# Fitting an antibody to the charged rim and greasy patch of an S4 domain

The antibody covers a surface with two characters. One part is greasy, formed by a helix and neighbouring strands. Around it lie charged stretches, some acidic and some basic, largely in loops. The target is an RNA-binding S4 domain-containing protein from Sphingomonadaceae; S4 domains are small folds best known for binding RNA. The binder is an antibody Fv, a heavy and a light variable domain. Both the structures and the binding changes described here are a computational model's predictions, not experimental observations.

Target sequence: MRIDKLLWFLRLVKTRPLAQTLAEEGHMRLNGRRVERAHQKVVTGDVLTLPTAGGVRVIEILSLPERRGPAPEAQACYRVLDAGADVPIAAANRNEAF

Starting antibody, heavy then light chain: VH: QVQLVQSGAEVKKPGSSVKVSCKASGGNVRIIDFSWVRQAPGQGLEWMGWIIPALDATNYAQKFQGRVIITADESSNTAYMELNSLKSEDTAVYYCAKLYIKPKKGRDGEESEWSLIWGQGTMVTVSS VL: DIVLTQTPLSLPVSLGDQASISCRSSQSLLDSDGFNEFHWYLQKPGQSPKLLIYKVSNRASGVPDRFSGSGSGTDFTLKISRVEAEDLGVYFCSQTDFKPQFTFGAGTKLELK

Modelled complex:
Amino acid sequence: MRIDKLLWFLRLVKTRPLAQTLAEEGHMRLNGRRVERAHQKVVTGDVLTLPTAGGVRVIEILSLPERRGPAPEAQACYRVLDAGADVPIAAANRNEAF
Amino acid sequence: QVQLVQSGAEVKKPGSSVKVSCKASGGNVRIIDFSWVRQAPGQGLEWMGWIIPALDATNYAQKFQGRVIITADESSNTAYMELNSLKSEDTAVYYCAKLYIKPKKGRDGEESEWSLIWGQGTMVTVSS
Amino acid sequence: DIVLTQTPLSLPVSLGDQASISCRSSQSLLDSDGFNEFHWYLQKPGQSPKLLIYKVSNRASGVPDRFSGSGSGTDFTLKISRVEAEDLGVYFCSQTDFKPQFTFGAGTKLELK
């Protein structure tokens, strides 16, 4: 799945054009490597590092969403891996602007 | 090409605050990030933090957590760095910077030139 | 946090000398594809830092062939084959971690003997 579409569906960015810019300008890492293309493919098990309103997050992709659904549906598709963040609680507290 | 223009030099007393501005101008590039880096006289470069205004995302170096506030005004393409509770050790040139990625040959998968566009710097002197 | 340690901190040279500057990272910078997000900057007095070498060994636009970078993982080297007067200044190594922030070395001052 394209990373720009994935970020949009997961509600990690408010607009798909912003997701494209974040990817093209190198503001994210996928499995430790900097993303430089909006069409970068993402699969389940991939680890994504990205900026959020709550700070820089490290997330594992658990499933690929089929749509931009409600926030609980999106949050179920990934888990937070940040240092000391090993529970879905941080994901449950995220807003859609995230 | 994008240019970053910073506010002028400041002289401050210990315990006060300083707010340095950085205005991006030129080019058609959407400005989505600003970083702040400082350099004490005769010393190295020290990253302070960054902002991505469209995401309300900020990140601060641990050393500055609780003392630095980085904000931006997207309508004017201007970022601000406020450093509170100033000490003599905070005497430095403060730079704003923006991430820049330029494809070297434009091929897919090729390494891109990865650098910063720097402002001219703002000298902040903290003295009694 | 990643710490970059530069050696030497001061490098006195004569014009035409070969110069070598080392930078060591406290953690490996090697990613899963064998790439390193490691860079070199040159700062001349009264100026902002300028990119010299990006991603270990790639010269930025306008950088002469006398500059070369090498290394991998934790140990990186910048070499100048024949020092010219315009090369004098302070050289910084730099990296980006997984949280997109920069770490800089303390700098190496390249100066005339």

Residues are numbered sequentially along each chain. On the target, Leu18 and Leu22 (helix) and Pro51 and Val56 (strands) form the greasy patch. Glu24, Glu25 and Glu36 supply negative charge; Arg29, Arg33, Arg34 and Arg37 supply positive charge. In the starting model, heavy CDR-H2 covered the greasy patch with Trp50, Ile52 and Leu55. Heavy Lys98 paired with target Glu25, light Glu37 with target Arg29 and Arg34, and light Lys55 with target Glu36. Each step below tested one or two mutations on the best design so far.

## 1. Light p.Thr96Val

This mutation in CDR-L3 replaced a small polar side chain with a small greasy one. The modelled interface improved, and valine was carried forward. Light Thr96 had hydrogen-bonded to target Arg34 through its side chain and to Arg29 through its backbone. Val96 kept only loose contact with both arginines. The antibody shifted slightly in the model, and light Phe35 gained a backbone hydrogen bond to Arg29. That new bond may have offset part of the loss, but the contacts do not fully explain the gain.

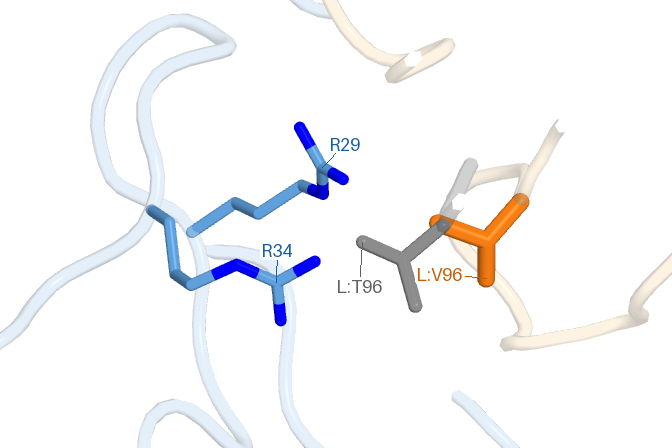
Light p.Thr96Val in close-up, with the old side chain gray, the new one orange, and target Arg29 and Arg34 blue. Each close-up shows one of several predicted models, with close polar atoms joined by dashes; the text goes by what most predictions agree on, which may be fewer bonds.

## 2. Light p.Lys55Arg

This CDR-L2 mutation exchanged one positively charged side chain for another. Predicted affinity decreased sharply, so lysine stayed. Light Lys55 had formed a salt bridge with target Glu36. The model could not place the arginine variant reliably, so its contacts cannot be read. Because the charge was preserved, charge alone cannot account for the drop; arginine's larger, differently shaped head group may have suited this spot less well.

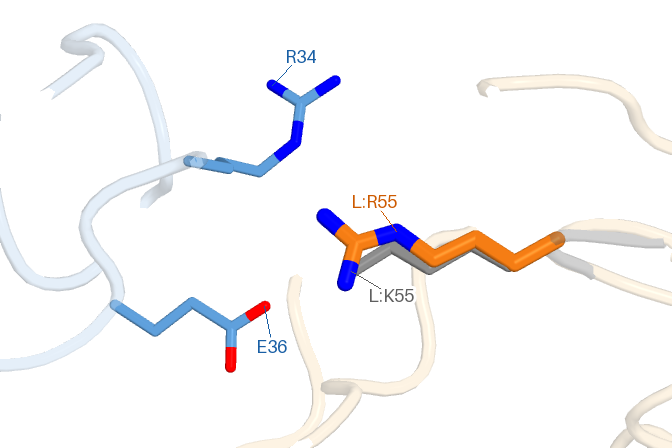
Light p.Lys55Arg, with the variant laid onto the earlier design's pose, near target Arg34 and Glu36.

## 3. Heavy p.Asp108Gly and p.Glu113Gln

These two CDR-H3 mutations each removed a negative charge, one by deleting the side chain and the other by making it neutral. Together they were predicted to weaken binding, and neither was kept. Neither original residue had a lasting contact with the target, and neither replacement gained one. The losses came elsewhere: heavy Arg30 left target Thr21, and heavy Ile101 left Glu36. Glycine is unusually flexible, so it may have loosened the loop, but the pair was not tested separately.

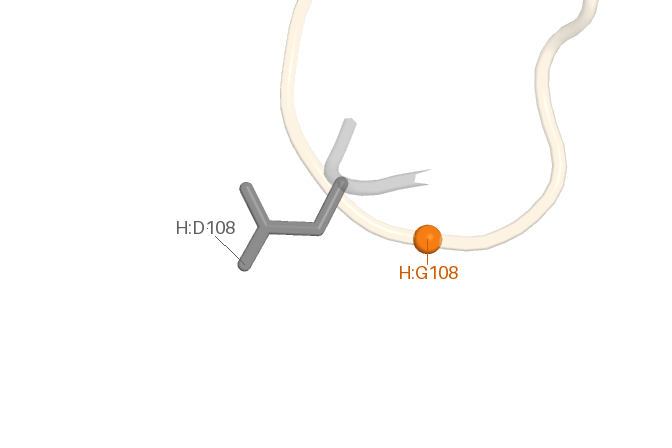
Heavy p.Asp108Gly, with the old binder laid onto the new pose; no target residue is close enough to be drawn.

## 4. Heavy p.Leu55Arg and light p.Glu37Ala

The first mutation put a charged side chain in CDR-H2; the second removed one from CDR-L1. Predicted affinity fell heavily, and both were dropped. Heavy Leu55 had rested against target Leu22 and Pro51, a greasy setting that offers little to a positive charge. Light Glu37 had bridged target Arg29 and Arg34, which alanine cannot do. Either loss could plausibly be costly, but the variant had no reliable modelled placement, and the two effects cannot be separated.

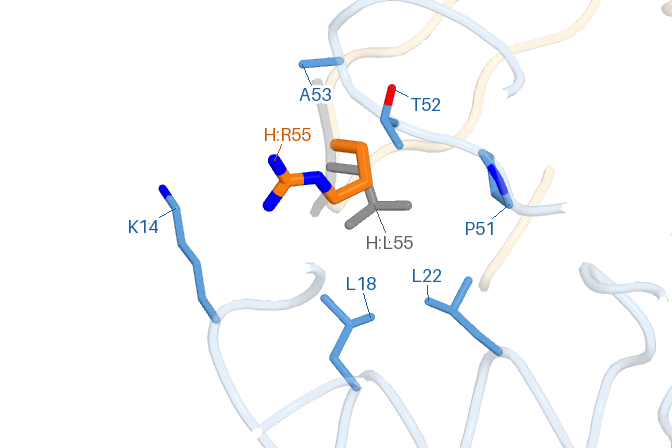
Heavy p.Leu55Arg, with the variant laid onto the earlier design's pose, near target Lys14, Leu18, Leu22, Pro51, Thr52 and Ala53.

## 5. Heavy p.Ile31Lys

Here a greasy CDR-H1 residue became a long, positively charged one. The mutation was predicted to weaken binding by a large margin, and isoleucine remained. Heavy Ile31 had made no lasting contact with the target, so no lost interaction explains the result. The variant also lacked a dependable modelled position. A charge may have disturbed the loop itself, but the contacts neither show nor exclude this.

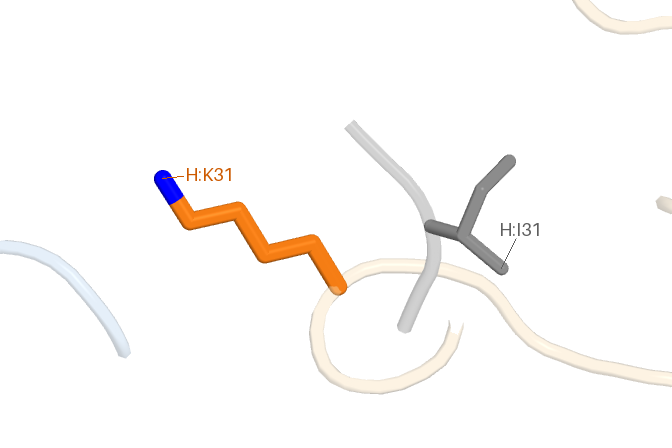
Heavy p.Ile31Lys in close-up; no target residue is close enough to be drawn.

## 6. Heavy p.Pro103Lys and light p.Asp33Asn

One mutation introduced a positive charge in CDR-H3, while the other neutralised a negative charge in CDR-L1. The modelled interface improved, and both were carried forward. Heavy Pro103 had not touched the target steadily. Lys103 formed a salt bridge with target Glu24 and hydrogen-bonded to the backbone of Glu24 and Glu36, although it also sat near the like-charged Arg37. Light Asn33 settled against target Arg33, where Asp33 had only grazed nearby residues. A lysine beside two glutamates is a sensible match, but this step alone does not show which mutation brought the gain.

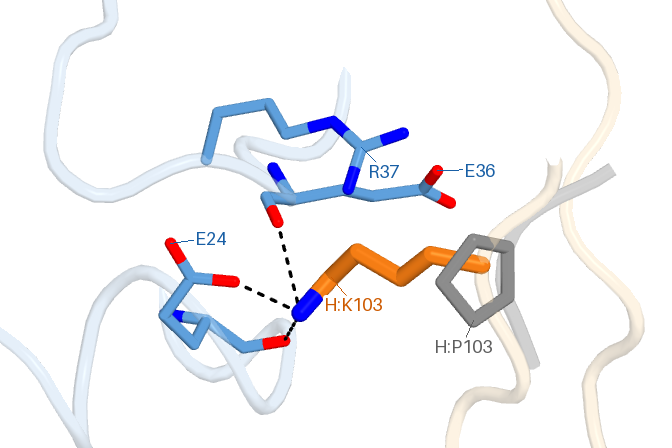
Heavy p.Pro103Lys in close-up, with target Glu24, Glu36 and Arg37.

## 7. Light p.Pro100Glu

This mutation placed a negative charge in CDR-L3. It was predicted to strengthen binding, and glutamate joined the best design so far. Light Pro100 had no steady partner on the target, whereas Glu100 formed salt bridges with both Arg29 and Arg34. Opposite charges offer a likely reason for the gain. The antibody also shifted, and light Phe35 regained its backbone hydrogen bond to Arg29, so the new side chain may not account for everything.

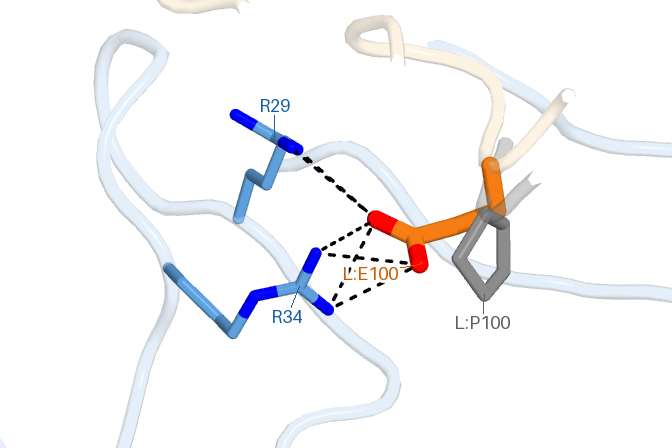
Light p.Pro100Glu in close-up, with target Arg29 and Arg34.

## 8. Light p.Phe98Asn and p.Lys99Val

These neighbouring CDR-L3 mutations exchanged an aromatic residue for a polar one and a charged residue for a greasy one. Predicted affinity was essentially unchanged, and neither was adopted. Light Phe98 had lain against target Val58 and Ile89; Asn98 made only glancing contact with Arg29 and Thr49. Val99 kept the contact with Val56 that Lys99 had made and added Pro88. That retained greasy contact may have helped balance the loss of the aromatic ring.

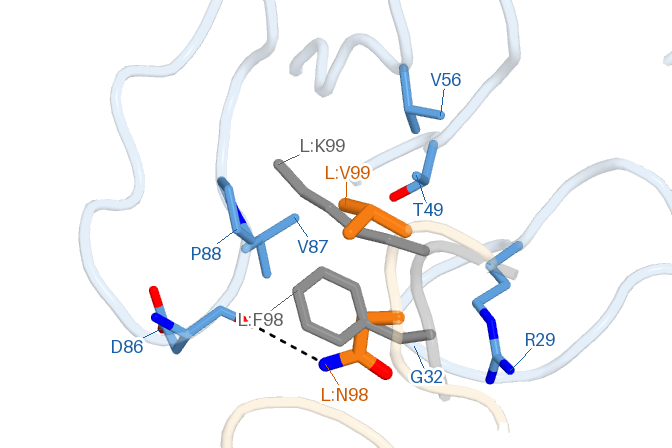
Light p.Phe98Asn and p.Lys99Val in close-up, with target Arg29, Gly32, Thr49, Val56, Asp86, Val87 and Pro88.

## 9. Light p.Phe35Ile

This CDR-L1 mutation replaced an aromatic ring with a smaller greasy side chain. The modelled interface held level, and phenylalanine was retained. Light Phe35 had touched target Gly32, Arg33 and Ile89, and Ile35 lost those side-chain contacts. The backbone hydrogen bond to Arg29 survived. Its persistence may explain why losing the ring made so little difference.

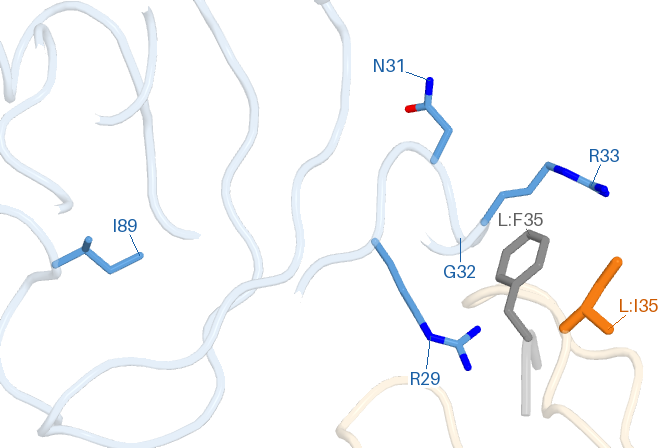
Light p.Phe35Ile in close-up, with target Arg29, Asn31, Gly32, Arg33 and Ile89.

## 10. Heavy p.Arg30Lys and light p.Phe98Tyr

Both mutations were conservative: one positive charge for another in CDR-H1, and one aromatic ring for another in CDR-L3. No meaningful change in affinity was predicted, and the best design so far stood. Heavy residue 30 stayed at the edge of the interface, near target Glu25, in either form. Light Tyr98 kept the contacts of Phe98 with Val58 and Ile89. The similar chemistry at both positions fits the flat result.

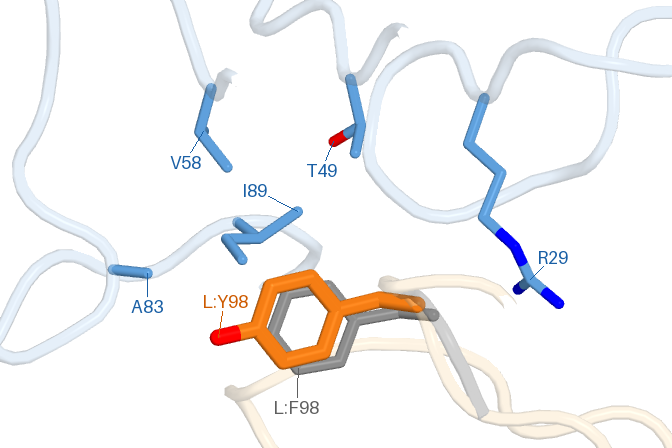
Light p.Phe98Tyr in close-up, with target Arg29, Thr49, Val58, Ala83 and Ile89.

## 11. Heavy p.Leu55Phe and light p.Asp97Gln

The CDR-H2 mutation enlarged a greasy side chain; the CDR-L3 mutation removed a negative charge. Together they caused the modelled interface to deteriorate greatly, and both were rejected. Heavy Phe55 kept contact with target Leu22 and Pro51 and even added Val13. On the light chain, however, the backbone hydrogen bonds from residues 97 and 35 to Arg29 disappeared as the antibody shifted. Those losses may matter more than the added greasy contact, though the pair leaves the cause unresolved.

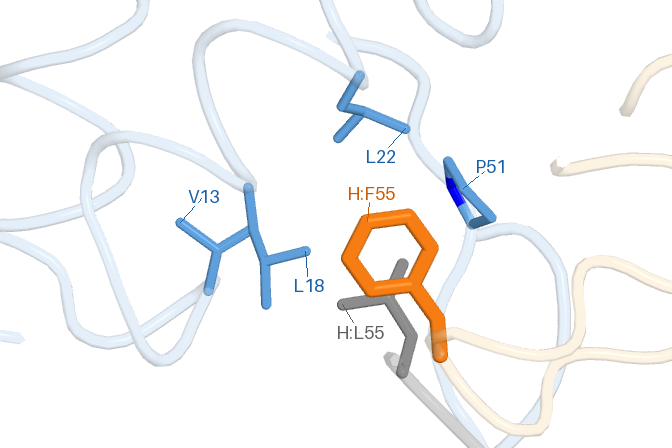
Heavy p.Leu55Phe in close-up, with target Val13, Leu18, Leu22 and Pro51.

## 12. Heavy p.Lys98Gly and p.Ser112Ala

These CDR-H3 mutations removed a charged side chain and a hydroxyl group. Predicted affinity decreased by a wide margin, and the originals stayed. Heavy Lys98 had formed a salt bridge with target Glu25, and Ser112 a hydrogen bond to Glu36; neither replacement made steady contact. Heavy Ile32 also lost Thr21, Leu22 and His27. Losing two polar links to acidic residues is a plausible cause, but their separate shares are unknown.

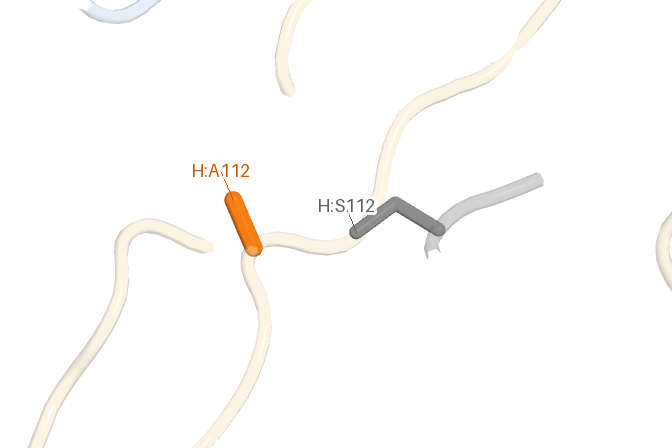
Heavy p.Ser112Ala, with the old binder laid onto the new pose; no target residue is close enough to be drawn.

## 13. Heavy p.Ile101Leu and light p.Phe98Asn

This step paired a subtle change of greasy shape in CDR-H3 with an aromatic-to-polar change in CDR-L3. The combination was predicted to strengthen binding, and both mutations were carried forward. Heavy Leu101 kept the contacts of Ile101 with target Glu25 and Glu36. Light Asn98 gave up Val58 and Ile89 for slight contact with Arg29 and Thr49. The contacts do not explain the improvement, nor do they show which mutation was responsible.

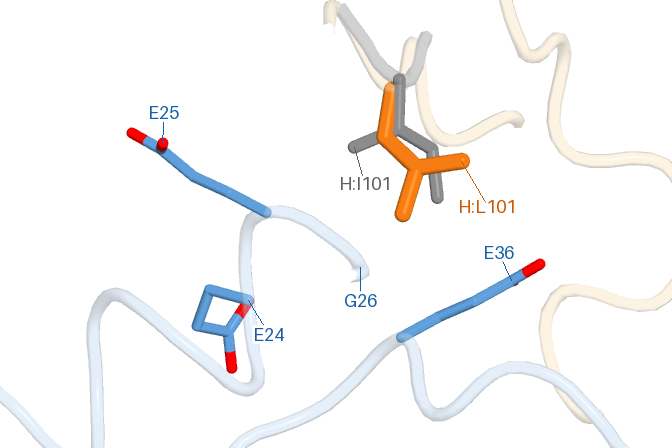
Heavy p.Ile101Leu in close-up, with target Glu24, Glu25, Gly26 and Glu36.

## 14. Heavy p.Lys103Ile

This mutation replaced the CDR-H3 lysine with a greasy side chain. The modelled interface deteriorated, so lysine was kept. Ile103 lost the salt bridge with target Glu24 and the hydrogen bonds to the backbone of Glu24 and Glu36, leaving only faint contact with Arg37. A greasy side chain cannot replace a positive charge beside these glutamates, which probably contributed. Light Lys99 also lost its salt bridge with target Asp82.

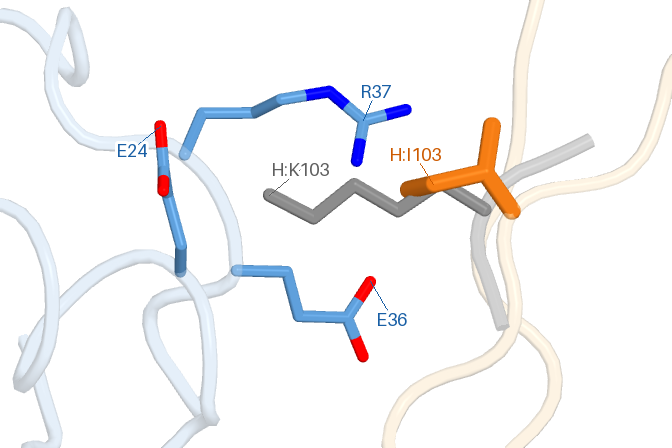
Heavy p.Lys103Ile in close-up, with target Glu24, Glu36 and Arg37.

## 15. Heavy p.Leu55Phe and light p.Phe35Tyr

One mutation enlarged a greasy CDR-H2 side chain, and the other added a hydroxyl to a CDR-L1 ring. Predicted affinity decreased, and neither was retained. Heavy Phe55 touched target Val13, Leu18 and Leu22 but lost Pro51. Light Tyr35 kept the backbone hydrogen bond to Arg29 and the contact with Gly32, and added Arg33. Phenylalanine's bulk may fit the greasy patch less well than leucine, but the paired test cannot settle that.

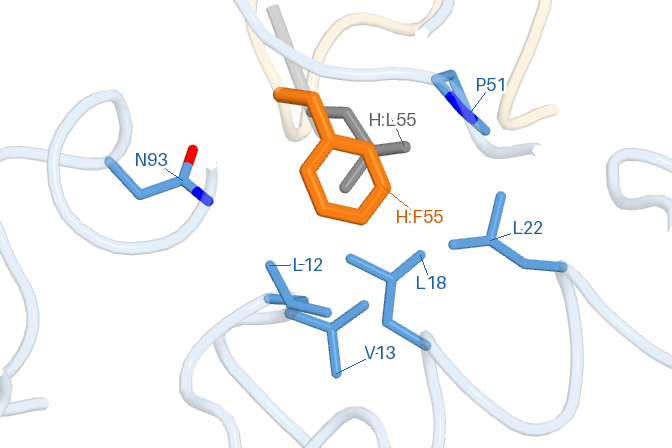
Heavy p.Leu55Phe in close-up, with target Leu12, Val13, Leu18, Leu22, Pro51 and Asn93.

## 16. Heavy p.Asp33Val

This CDR-H1 mutation exchanged a negatively charged side chain for a greasy one. It was predicted to weaken binding, and aspartate stayed. Heavy Asp33 had hydrogen-bonded to target His27 and rested against it, despite lying near the like-charged Glu25. Val33 kept the contact with His27 but not the hydrogen bond. Losing that polar link probably outweighed any relief from the nearby negative charge.

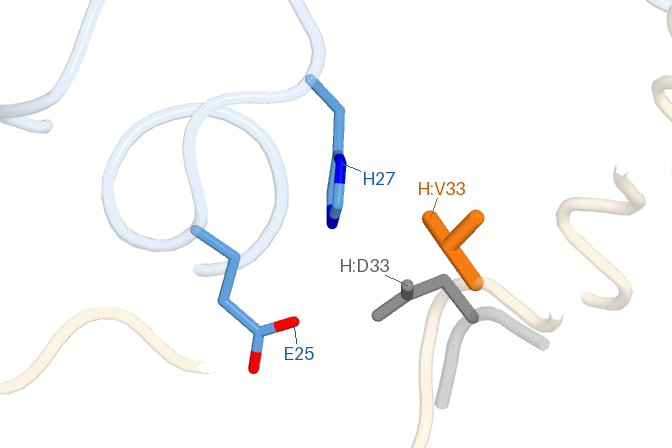
Heavy p.Asp33Val in close-up, with target Glu25 and His27.

## 17. Heavy p.Gly109Ser and p.Trp114Val

These CDR-H3 mutations added a small polar side chain and replaced a large aromatic one with a smaller greasy one. Predicted affinity barely moved, and the best design so far was left unchanged. Heavy Trp114 had lain against target Arg34; Val114 had no steady partner. Leu101 also left Glu25 and Glu36. In exchange, Tyr100 reached His27, Lys102 reached Glu25, and Lys103 switched its salt bridge from Glu24 to Glu36. These new contacts may have compensated for those lost.

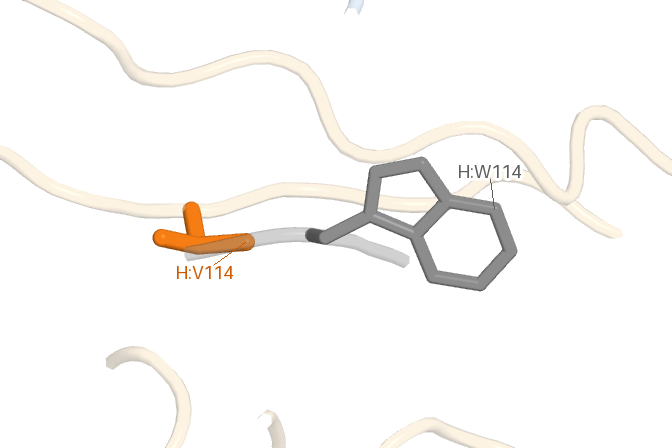
Heavy p.Trp114Val, with the old binder laid onto the new pose; no target residue is close enough to be drawn.

## The best design overall

The strongest prediction belonged to the design from step 13, with a large predicted gain over the starting antibody. It carried heavy p.Pro103Lys and p.Ile101Leu, and light p.Asp33Asn, p.Thr96Val, p.Phe98Asn and p.Pro100Glu.

Final antibody, heavy then light chain: VH: QVQLVQSGAEVKKPGSSVKVSCKASGGNVRIIDFSWVRQAPGQGLEWMGWIIPALDATNYAQKFQGRVIITADESSNTAYMELNSLKSEDTAVYYCAKLYLKKKKGRDGEESEWSLIWGQGTMVTVSS VL: DIVLTQTPLSLPVSLGDQASISCRSSQSLLDSNGFNEFHWYLQKPGQSPKLLIYKVSNRASGVPDRFSGSGSGTDFTLKISRVEAEDLGVYFCSQVDNKEQFTFGAGTKLELK

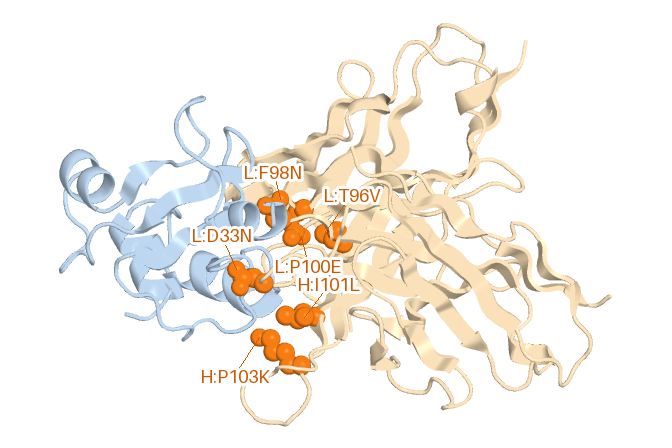
The whole final complex, with the target pale blue, the binder pale orange, and the side chains that differ from the start shown as orange spheres.

## What this target wants from a binder

The predictions favored positive side chains facing target Glu24, Glu25 and Glu36. Lysine at heavy 103 had the clearest support, since isoleucine there was worse. Light Lys55 also mattered, and arginine was no substitute. Heavy Lys98 and Ser112 appeared valuable as a pair.

Facing target Arg29 and Arg34, the predictions favored negative charge. Glutamate at light 100 helped when tested alone; light Glu37 probably helps too, though its removal was tested only alongside another mutation. Light Val96 was also favored, for reasons the contacts leave unclear.

Over Leu18, Leu22 and Pro51, leucine at heavy 55 remained the safest choice: arginine and phenylalanine both appeared in weaker designs, always with a second mutation. Beside His27, heavy Asp33 was preferred to valine.

Light positions 35 and 98 looked more tolerant. Isoleucine at 35 was neutral, and asparagine at 98 appeared in both a neutral and an improved pair. The predictions advised against lysine at heavy 31, and against the combined loss of heavy Asp108 and Glu113, even though none of these residues touched the target steadily. A residue without a contact is therefore not automatically free to change.